Nanobody mutations against a rhodanese-like domain

The starting design is a nanobody modelled against a rhodanese-like domain-containing protein from a Candidatus Woesearchaeota archaeon.

Target: MKFITAEELAKSGKNDVLMLDIRDDGKFSASTVPGSINIDVYSDIKQGNYEKVRQKLSVLPKAKEIITICNAGITAQPASLILESMGYRTKVLEDGMIGWNELSLQFRQKDVS

Starting nanobody: QVQLVESGGGLVQAGGSLRLSCAASGRIDGILMIGWFRQAPGKERDIVAAILVLVGFAYYADSVKGRFTISRDNAKNTVYLQMNSLKPEDTAVYYCNAIAEDDSSDDFTQSWGQGTQVTVSS

Predicted complex (target, then binder):
């Protein structure tokens, strides 16, 4: 299991990655990394229902590297381990949406100054 | 709330074995995941092995599969990493890590041990 920073993700070619937001629909709809898909497994991980996590995630394509996204980059870690046990290649977005939103703020500060 | 104390590191020749221990204490009831990361000089910290506690599933990084075994003694609240057939590239500081529910939020936190040095000489 490896990590990717928001800066690295923003600069990388995204042709071979699939960005997966694992949060509930409300959080995904309010704000996410552009181009992400949403499969809510956060509650299943919290409840320890890992077989349900596997069922929900089994539809993902094996040819793409999966970038797991949560709010702080912590709950995405068990999700990535489960995906890797299923034969997927994964990275965790470091600091999750918090890190992504900080990157956006840094660009605004550079533009204004 | 979760405290983690590692032990069992040291100097060993290539091909040798070591057993690391991680004793967990404090608020251990909410632990979701516990395991080992390692960091070699000039490298990023990376996962070695972990247990997803609620189902007992053990994960291993590809570089250690077949050589390392993670196990858990619930009575002692201790996780072990048995490291066999050690190679010089296994030289690193090994950190115990736990992901647990935070009582004050609807989210998870990580706890880290202080680390234990493993040095594999040829």
């Amino acid at each position: 299991m490896k990590f990717i920073t928001a800066e690295e993700l923003a600069k990388s070619g995204k042709n071979d990655v699939l960005m997966l937001d694992i949060r509930d629909d409300g959080k995904f709809s309010a704000s996410t990394v552009p181009g992400s898909i949403n499969i809510d497994v956060y509650s299943d991980i919290k409840q320890g229902n890992y077989e349900k996590v596997r069922q929900k995630l089994s539809v993902l394509p094996k040819a793409k590297e999966i970038i797991t996204i949560c709010n702080a980059g912590i709950t995405a870690q068990p999700a990535s381990l489960i995906l890797e046990s299923m034969g997927y290649r994964t990275k965790v977005l470091e600091d999750g949406m918090i890190g992504w939103n900080e990157l956006s703020l840094q660009f605004r500060q550079k533009d204004v100054s | 709330q979760v405290q983690l104390v590692e032990s069992g590191g040291g100097l060993v020749q290539a091909g040798g074995s070591l057993r690391l221990s991680c004793a967990a204490s404090g608020r251990i009831d909410g632990i979701l995941m516990i395991g080992w990361f390692r960091q070699a000089p000039g490298k990023e910290r990376d996962i070695v092995a972990a247990i997803l506690v609620l189902v007992g599933f053990a994960y291993y990084a590809d570089s250690v599969k077949g050589r390392f075994t993670i196990s858990r003694d619930n009575a002692k609240n201790t996780v072990y990493l048995q490291m066999n057939s050690l190679k010089p590239e296994d030289t690193a500081v090994y950190y115990c890590n736990a992901i647990a529910e935070d009582d004050s939020s609807d989210d998870f936190t990580q706890s880290w041990g202080q680390g234990t040095q493993v040095t594999v000489s040829s």

Numbering runs sequentially along each chain, without an antibody scheme. The nanobody sits on a mostly helical face. Its CDR1 touches target I45 and L81, CDR2 reaches from target G48 and Y50 to L81–S85, and CDR3 covers target Y42, K46, I74, T75 and Q77. The framework meets target M1 and K2.

All structures and mutation effects here are inferred from computer predictions, not measured. Every mutation is in the nanobody and is made on the current lead, the best design so far.

1. Q: Nanobody Y59, in CDR2, rests on target L81 and hydrogen-bonds to target E84. Would Y59->L hurt the binder's grip?
A: Yes, predicted binding weakens greatly, and no reliable pose emerges. Leucine is still hydrophobic, but probably cannot replace a ring and hydroxyl that serve neighboring nonpolar and acidic residues. The starting design stays the current lead.

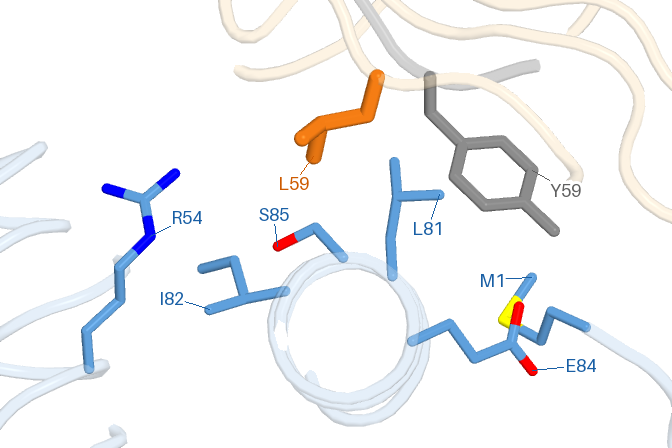
Y59->L near target L81 and E84, with the old side chain gray, the new one orange and target residues blue. Each close-up shows one of several predicted models, with close polar atoms joined by dashes; the text goes by what most predictions agree on, which may be fewer bonds.

2. Q: Any binding benefit from F57->Y, E101->D and D107->N? F57 in CDR2 lies against target S85. In CDR3, E101 grazes target K46, and D107 grazes target Y42 and N71.
A: None; the set is a predicted liability and is dropped. Y57 stays on target S85, D101 forms a salt bridge with target K46, and N107 brushes target Y42. These contacts do not explain the decline.

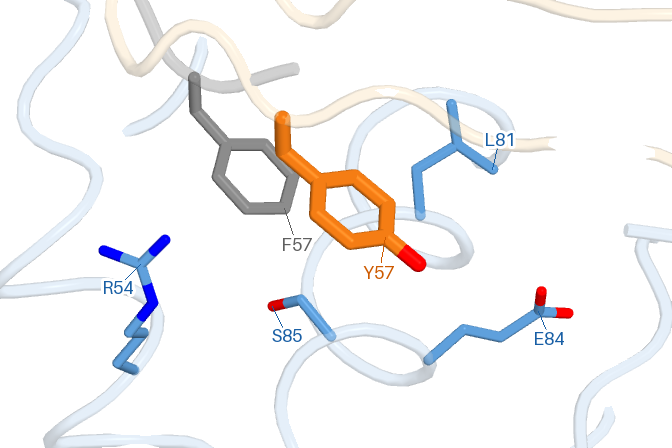
F57->Y beside target R54, E84 and S85.

3. Q: M33 in CDR1 contacts target L81, F57 contacts target S85, and E101 skims target K46. Might M33->Q, F57->Y and E101->F make a weaker binder?
A: Not weaker; stronger, in the prediction. Q33 keeps target L81, Y57 shifts to target R54, and F101 lies against target K46. Nanobody D107 gains a hydrogen bond to target Y42 as D106 loses one. A ring may suit lysine's hydrocarbon stem, though no mutation is isolated. All three enter the current lead.

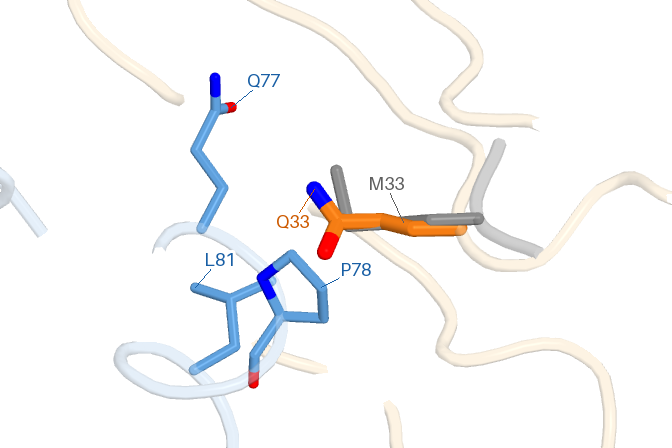
M33->Q beside target Q77, P78 and L81.

4. Q: In CDR3, F108 covers target Y42, I45, K46 and T75, while D106 grazes target Y42 and K46, and T109 grazes target I74. Would D106->Y, F108->I and T109->S loosen the grip?
A: Yes, modelled binding weakens, so none is kept. I108 holds only target K46 and T75, Y106 brushes target K46, and S109 has no consistent partner. Nanobody L32 also leaves target P78. Reduced packing may contribute, but the cause is unresolved.

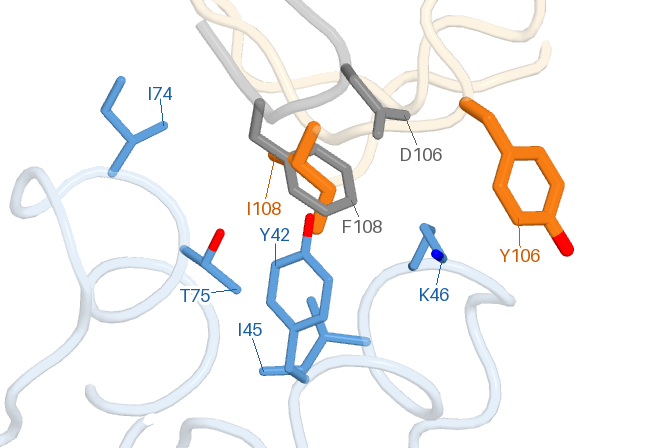
F108->I and D106->Y near target Y42, I45, K46 and T75.

5. Q: Is anything gained from L52->Y, Y59->I and I99->L? L52 in CDR2 nestles against target Y50, P78 and I82. Y59 touches target L81 and hydrogen-bonds to target E84 and the M1 backbone. I99 in CDR3 meets target I74 and Q77.
A: No, the predicted loss is large, with no dependable pose. Tyrosine may crowd position 52, and isoleucine cannot make Y59's side-chain hydrogen bonds. The current lead stands.

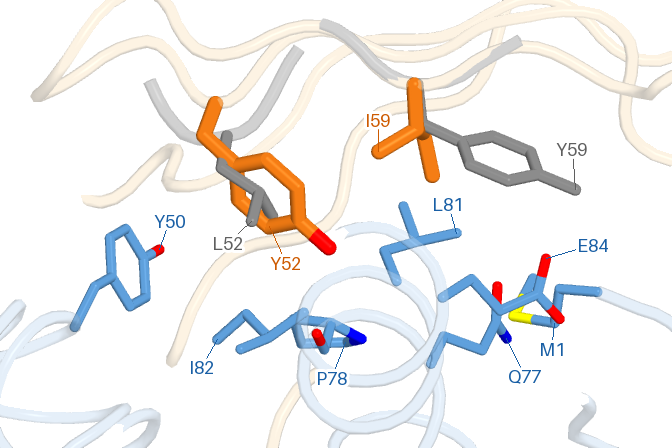
L52->Y and Y59->I, overlaid on the earlier design's pose, near target Y50, P78, I82 and E84.

6. Q: Q33 touches target L81, F108 spans target Y42, I45, K46 and T75, and T109 skims target I74. Do Q33->L, F108->D and T109->I make a weaker binder?
A: Yes, a much weaker one in the model, and it is discarded. L33 adds target P78 and I109 still skims target I74, but D108 trades broad packing for a hydrogen bond to target T75. Nanobody L32 and L52 lose contacts too. A charge probably fits poorly where the ring lay.

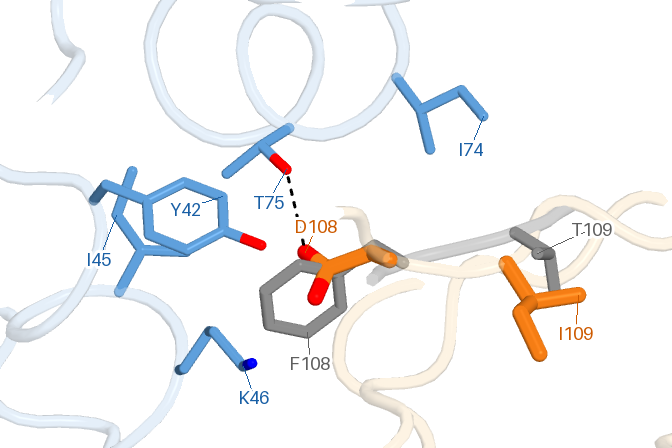
F108->D and T109->I near target Y42, K46, I74 and T75.

7. Q: Would Y57->H, I99->Y and F108->V hurt binding? Y57 leans on target R54, I99 on target I74 and Q77, and F108 on target Y42, I45, K46 and T75.
A: Yes, predicted binding falls sharply, and the model finds no convincing placement. Enlarging position 99 while shrinking 108 may spoil CDR3's fit, though blame cannot be assigned. Nothing carries forward.

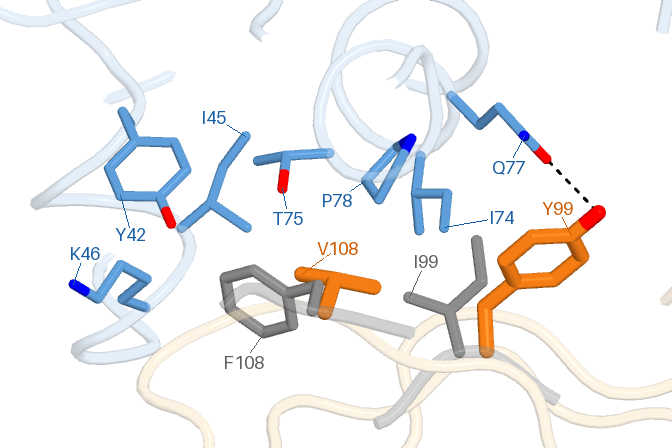
F108->V and I99->Y near target K46, I74, T75 and Q77.

8. Q: Any benefit from I99->L, D107->P and F108->S? I99 contacts target I74 and Q77, D107 hydrogen-bonds to target Y42, and F108 covers target Y42, I45, K46 and T75.
A: None; they are a major predicted liability and are set aside. L99 keeps both partners, but P107 has no stable contact. S108 touches target I74 and hydrogen-bonds to T75. Losing both the D107 bond and a sizable nonpolar side chain plausibly loosens the loop.

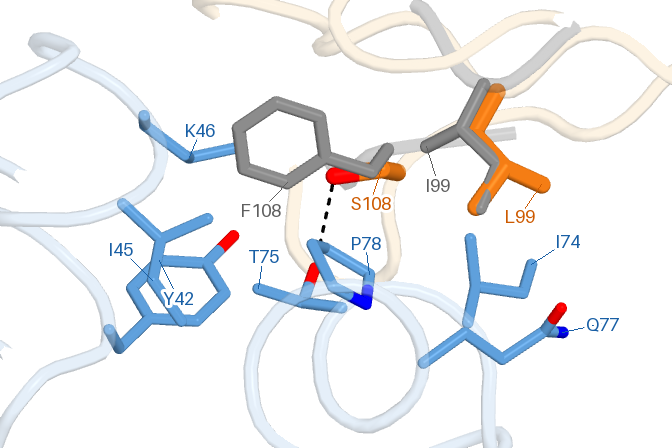
F108->S and I99->L near target Y42, I74, T75 and Q77.

9. Q: L32 in CDR1 sits against target I45, Y50 and P78, F108 against target Y42, I45, K46 and T75, and T109 lightly against target I74. Might L32->H, F108->L and T109->V weaken the binder?
A: No, it is predicted to be much stronger. H32 hydrogen-bonds to target Y50 and the backbones of target I45 and K46. L108 retains target K46 and T75, V109 grazes target I74, and nanobody D106 gains a backbone bond to target K46. Histidine may satisfy polar groups that leucine cannot, although the three mutations share the credit. This mutant becomes the current lead.

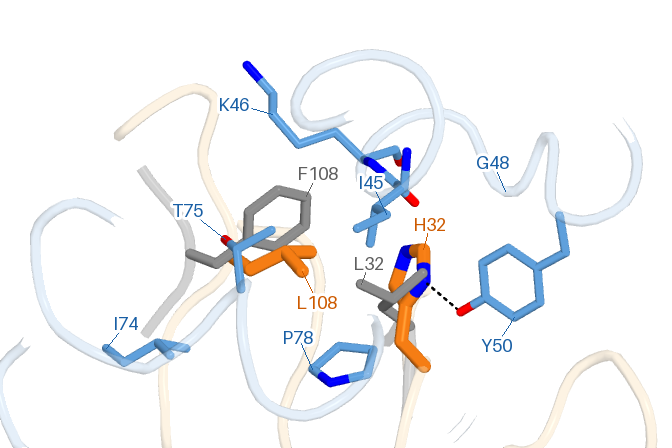
F108->L and L32->H near target I45, K46, Y50 and T75.

10. Q: Would Q33->Y, L54->T and Y57->F cost the binder its grip? Q33 hydrogen-bonds to target Q77 and touches L81. In CDR2, L54 covers target G48 and Y50, and Y57 covers target E84 and S85.
A: Modelled binding drops steeply, so the current lead remains. Y33 keeps its partners and adds target P78, but T54 only brushes target Y50, and F57 retains just target S85. Nanobody H32 loses part of its hold. Threonine may be too short, or the ring at 33 may displace its neighbor.

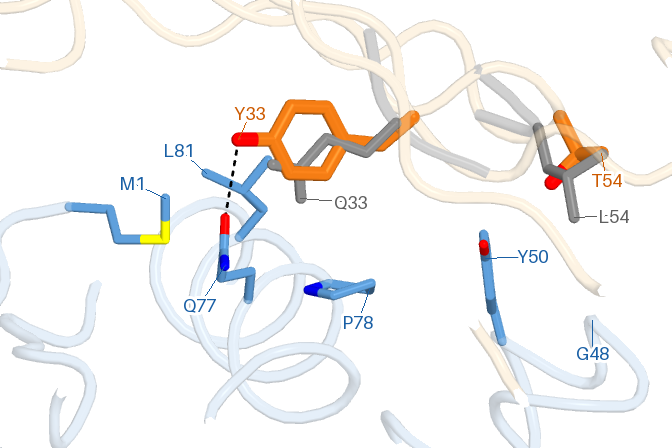
Q33->Y and L54->T near target G48, Y50, Q77 and L81.

11. Q: Y59 contacts target M1, L81 and E84. D106 makes a salt bridge and backbone bond with target K46, and L108 rests on target K46 and T75. Any gain from Y59->T, D106->K and L108->E?
A: None; predicted binding declines and the mutant is dropped. T59 preserves all three partners, hydrogen-bonding to target M1 and E84. K106 loses the salt bridge and bonds to target Y42 through its backbone, while E108 touches target I74 and bonds to T75. The charge changes near target K46 are plausible culprits.

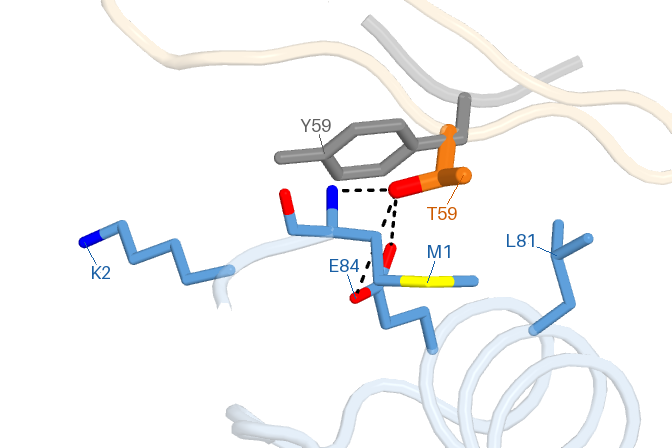
Y59->T beside target M1, L81 and E84.

12. Q: L54 lies on target G48 and Y50, Y57 on target E84 and S85, and I99 on target I74 and Q77. Do L54->E, Y57->L and I99->L give a weaker binder?
A: Yes, far weaker by prediction, and none is retained. L99 adds target P78, but E54 keeps only target Y50 and L57 only target S85. Nanobody H32 loses its bond to target Y50. Thinner CDR2 coverage may matter, as may the altered branching at 99.

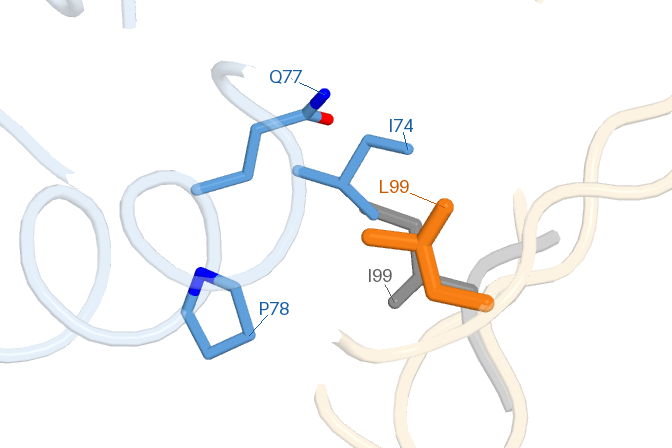
I99->L beside target I74, Q77 and P78.

13. Q: L108 presses against target K46 and T75. Would L108->P alone hurt the grip?
A: Yes, the computed loss is large, so leucine stays. P108 contacts target I74 and T75, while hydrogen bonds vanish from nanobody H32 to target Y50, D106 to target K46, and D107 to target Y42. Proline's constrained backbone probably reshapes CDR3, with effects reaching CDR1.

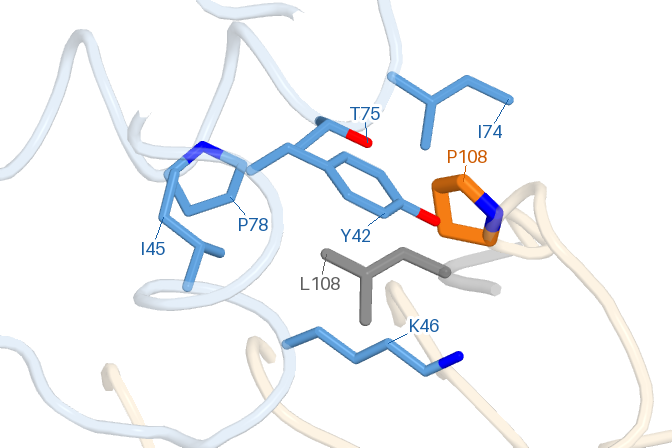
L108->P near target Y42, K46, I74 and T75.

14. Q: Any benefit from L52->A, F101->Y and V109->W? L52 sits among target Y50, P78, L81 and I82. F101 now only grazes target K46, and V109 grazes target I74.
A: No, they are a predicted liability and are not kept. Y101 leans on target K46, but W109 finds no lasting partner and A52 reaches only target L81. Alanine likely leaves this hydrophobic patch underfilled.

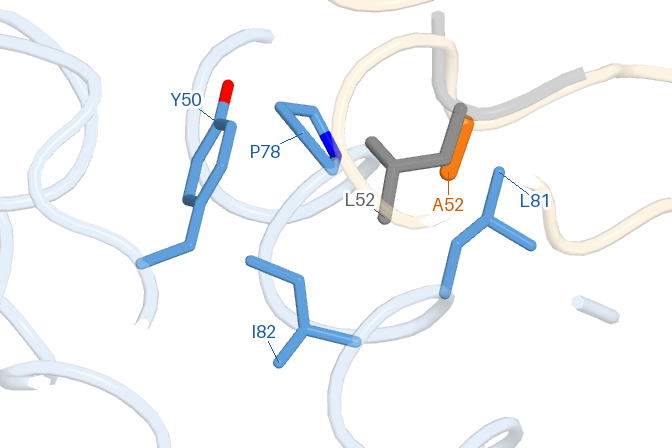
L52->A among target Y50, P78, L81 and I82.

15. Q: L52 fills that same patch, D106 pairs with target K46, and L108 meets target K46 and T75. Might L52->Q, D106->S and L108->K weaken the binder?
A: Yes, greatly in the model, which settles on no trustworthy pose. Two nonpolar contacts turn polar, an acid disappears, and a positive charge arrives near target K46. Any of these could contribute. The current lead is unchanged.

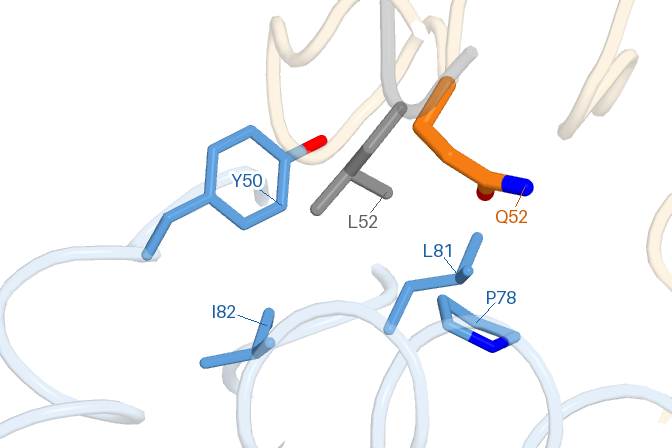
L52->Q among target Y50, P78, L81 and I82.

16. Q: Would Y59->T, I99->Q and D107->Y hurt binding? Y59 touches target M1, L81 and E84, I99 touches target I74 and Q77, and D107 hydrogen-bonds to target Y42.
A: Yes, predicted binding falls heavily, without a credible pose, and the set is rejected. T59 keeps its contacts in mutant 11, so suspicion leans toward the polar residue at 99 or the bulky one at 107.

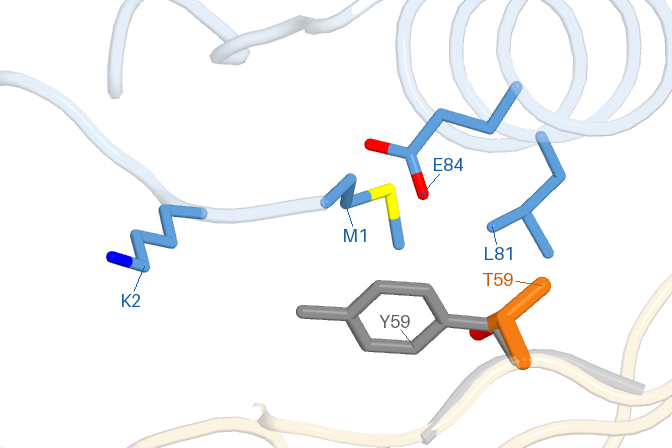
Y59->T, overlaid on the earlier design's pose, near target M1, L81 and E84.

17. Q: Y57 lies across target E84 and S85. Any benefit from Y57->F alone?
A: No real benefit or harm is predicted. F57 keeps both contacts, suggesting that the hydroxyl is dispensable and that this mutation is not the main problem in mutant 10. The current lead keeps tyrosine.

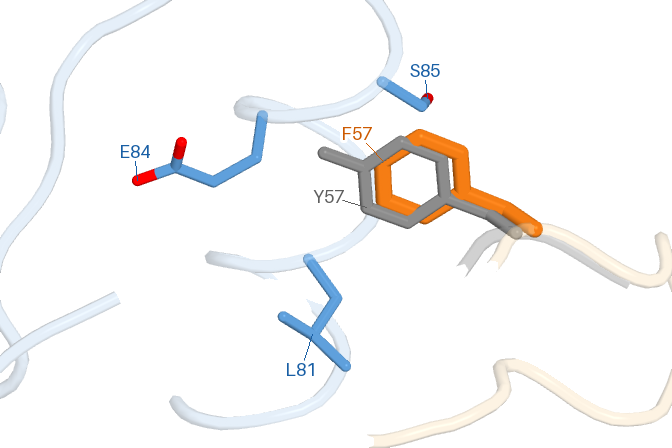
Y57->F beside target L81, E84 and S85.

18. Q: V55 in CDR2 rests against target Y50. Does V55->I make a weaker binder?
A: Not weaker; the model favors it, and it joins the current lead. Yet I55 only skims target Y50 and S85. Nanobody H32 loses its bond to the target I45 backbone, and Y59 stops packing against target E84. The contacts do not account for the gain.

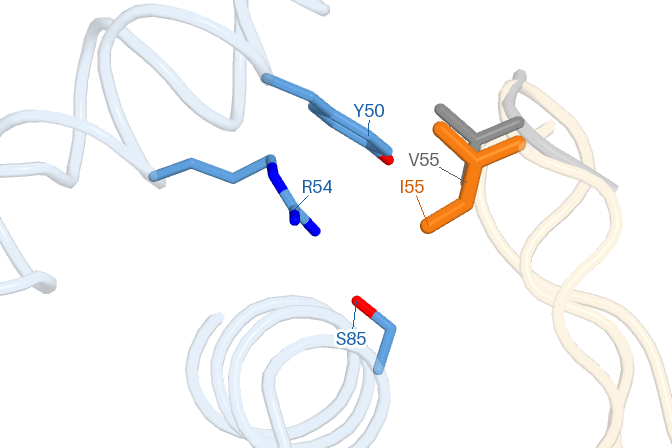
V55->I near target Y50, R54 and S85.

Mutant 18 is the best design overall, with a confidently modelled interface and much better predicted binding than the start. It carries L32->H, M33->Q, V55->I, F57->Y, E101->F, F108->L and T109->V.

Final nanobody: QVQLVESGGGLVQAGGSLRLSCAASGRIDGIHQIGWFRQAPGKERDIVAAILVLIGYAYYADSVKGRFTISRDNAKNTVYLQMNSLKPEDTAVYYCNAIAFDDSSDDLVQSWGQGTQVTVSS

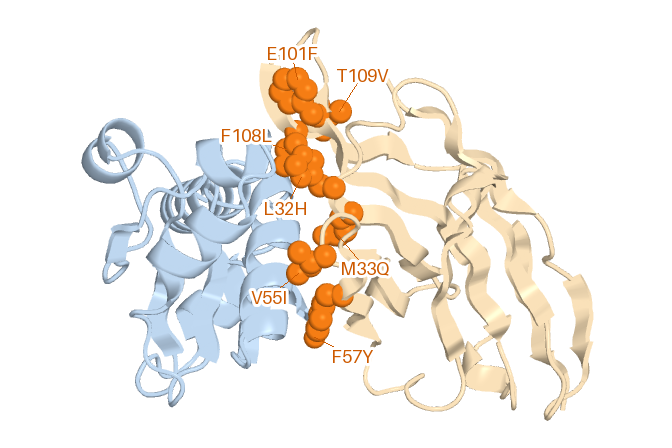
The final complex, with the target pale blue, the binder pale orange and side chains that differ from the start as orange spheres.

The predictions favor a hydrophobic center with polar contacts around it. Nanobody L52 fills the patch at target Y50, P78, L81 and I82, L54 covers target G48 and Y50, and I99 meets target I74, Q77 and P78. Position 108 does best with leucine against target K46 and T75. Isoleucine is preferred to valine at 55, and either tyrosine or phenylalanine serves at 57. Y59 links target M1 and L81, while the framework covers target M1 and F3.

The favored polar contacts are nanobody H32 to target Y50 and the K46 backbone, Q33 to target Q77, D106 to target K46, and D107 to target Y42.

The predictions argue most directly against leucine at 59 and proline at 108, each tested alone. Evidence from combined mutations also discourages replacing L52 or I99, putting polar or charged residues at 54 or 108, and removing the acids at 106 and 107.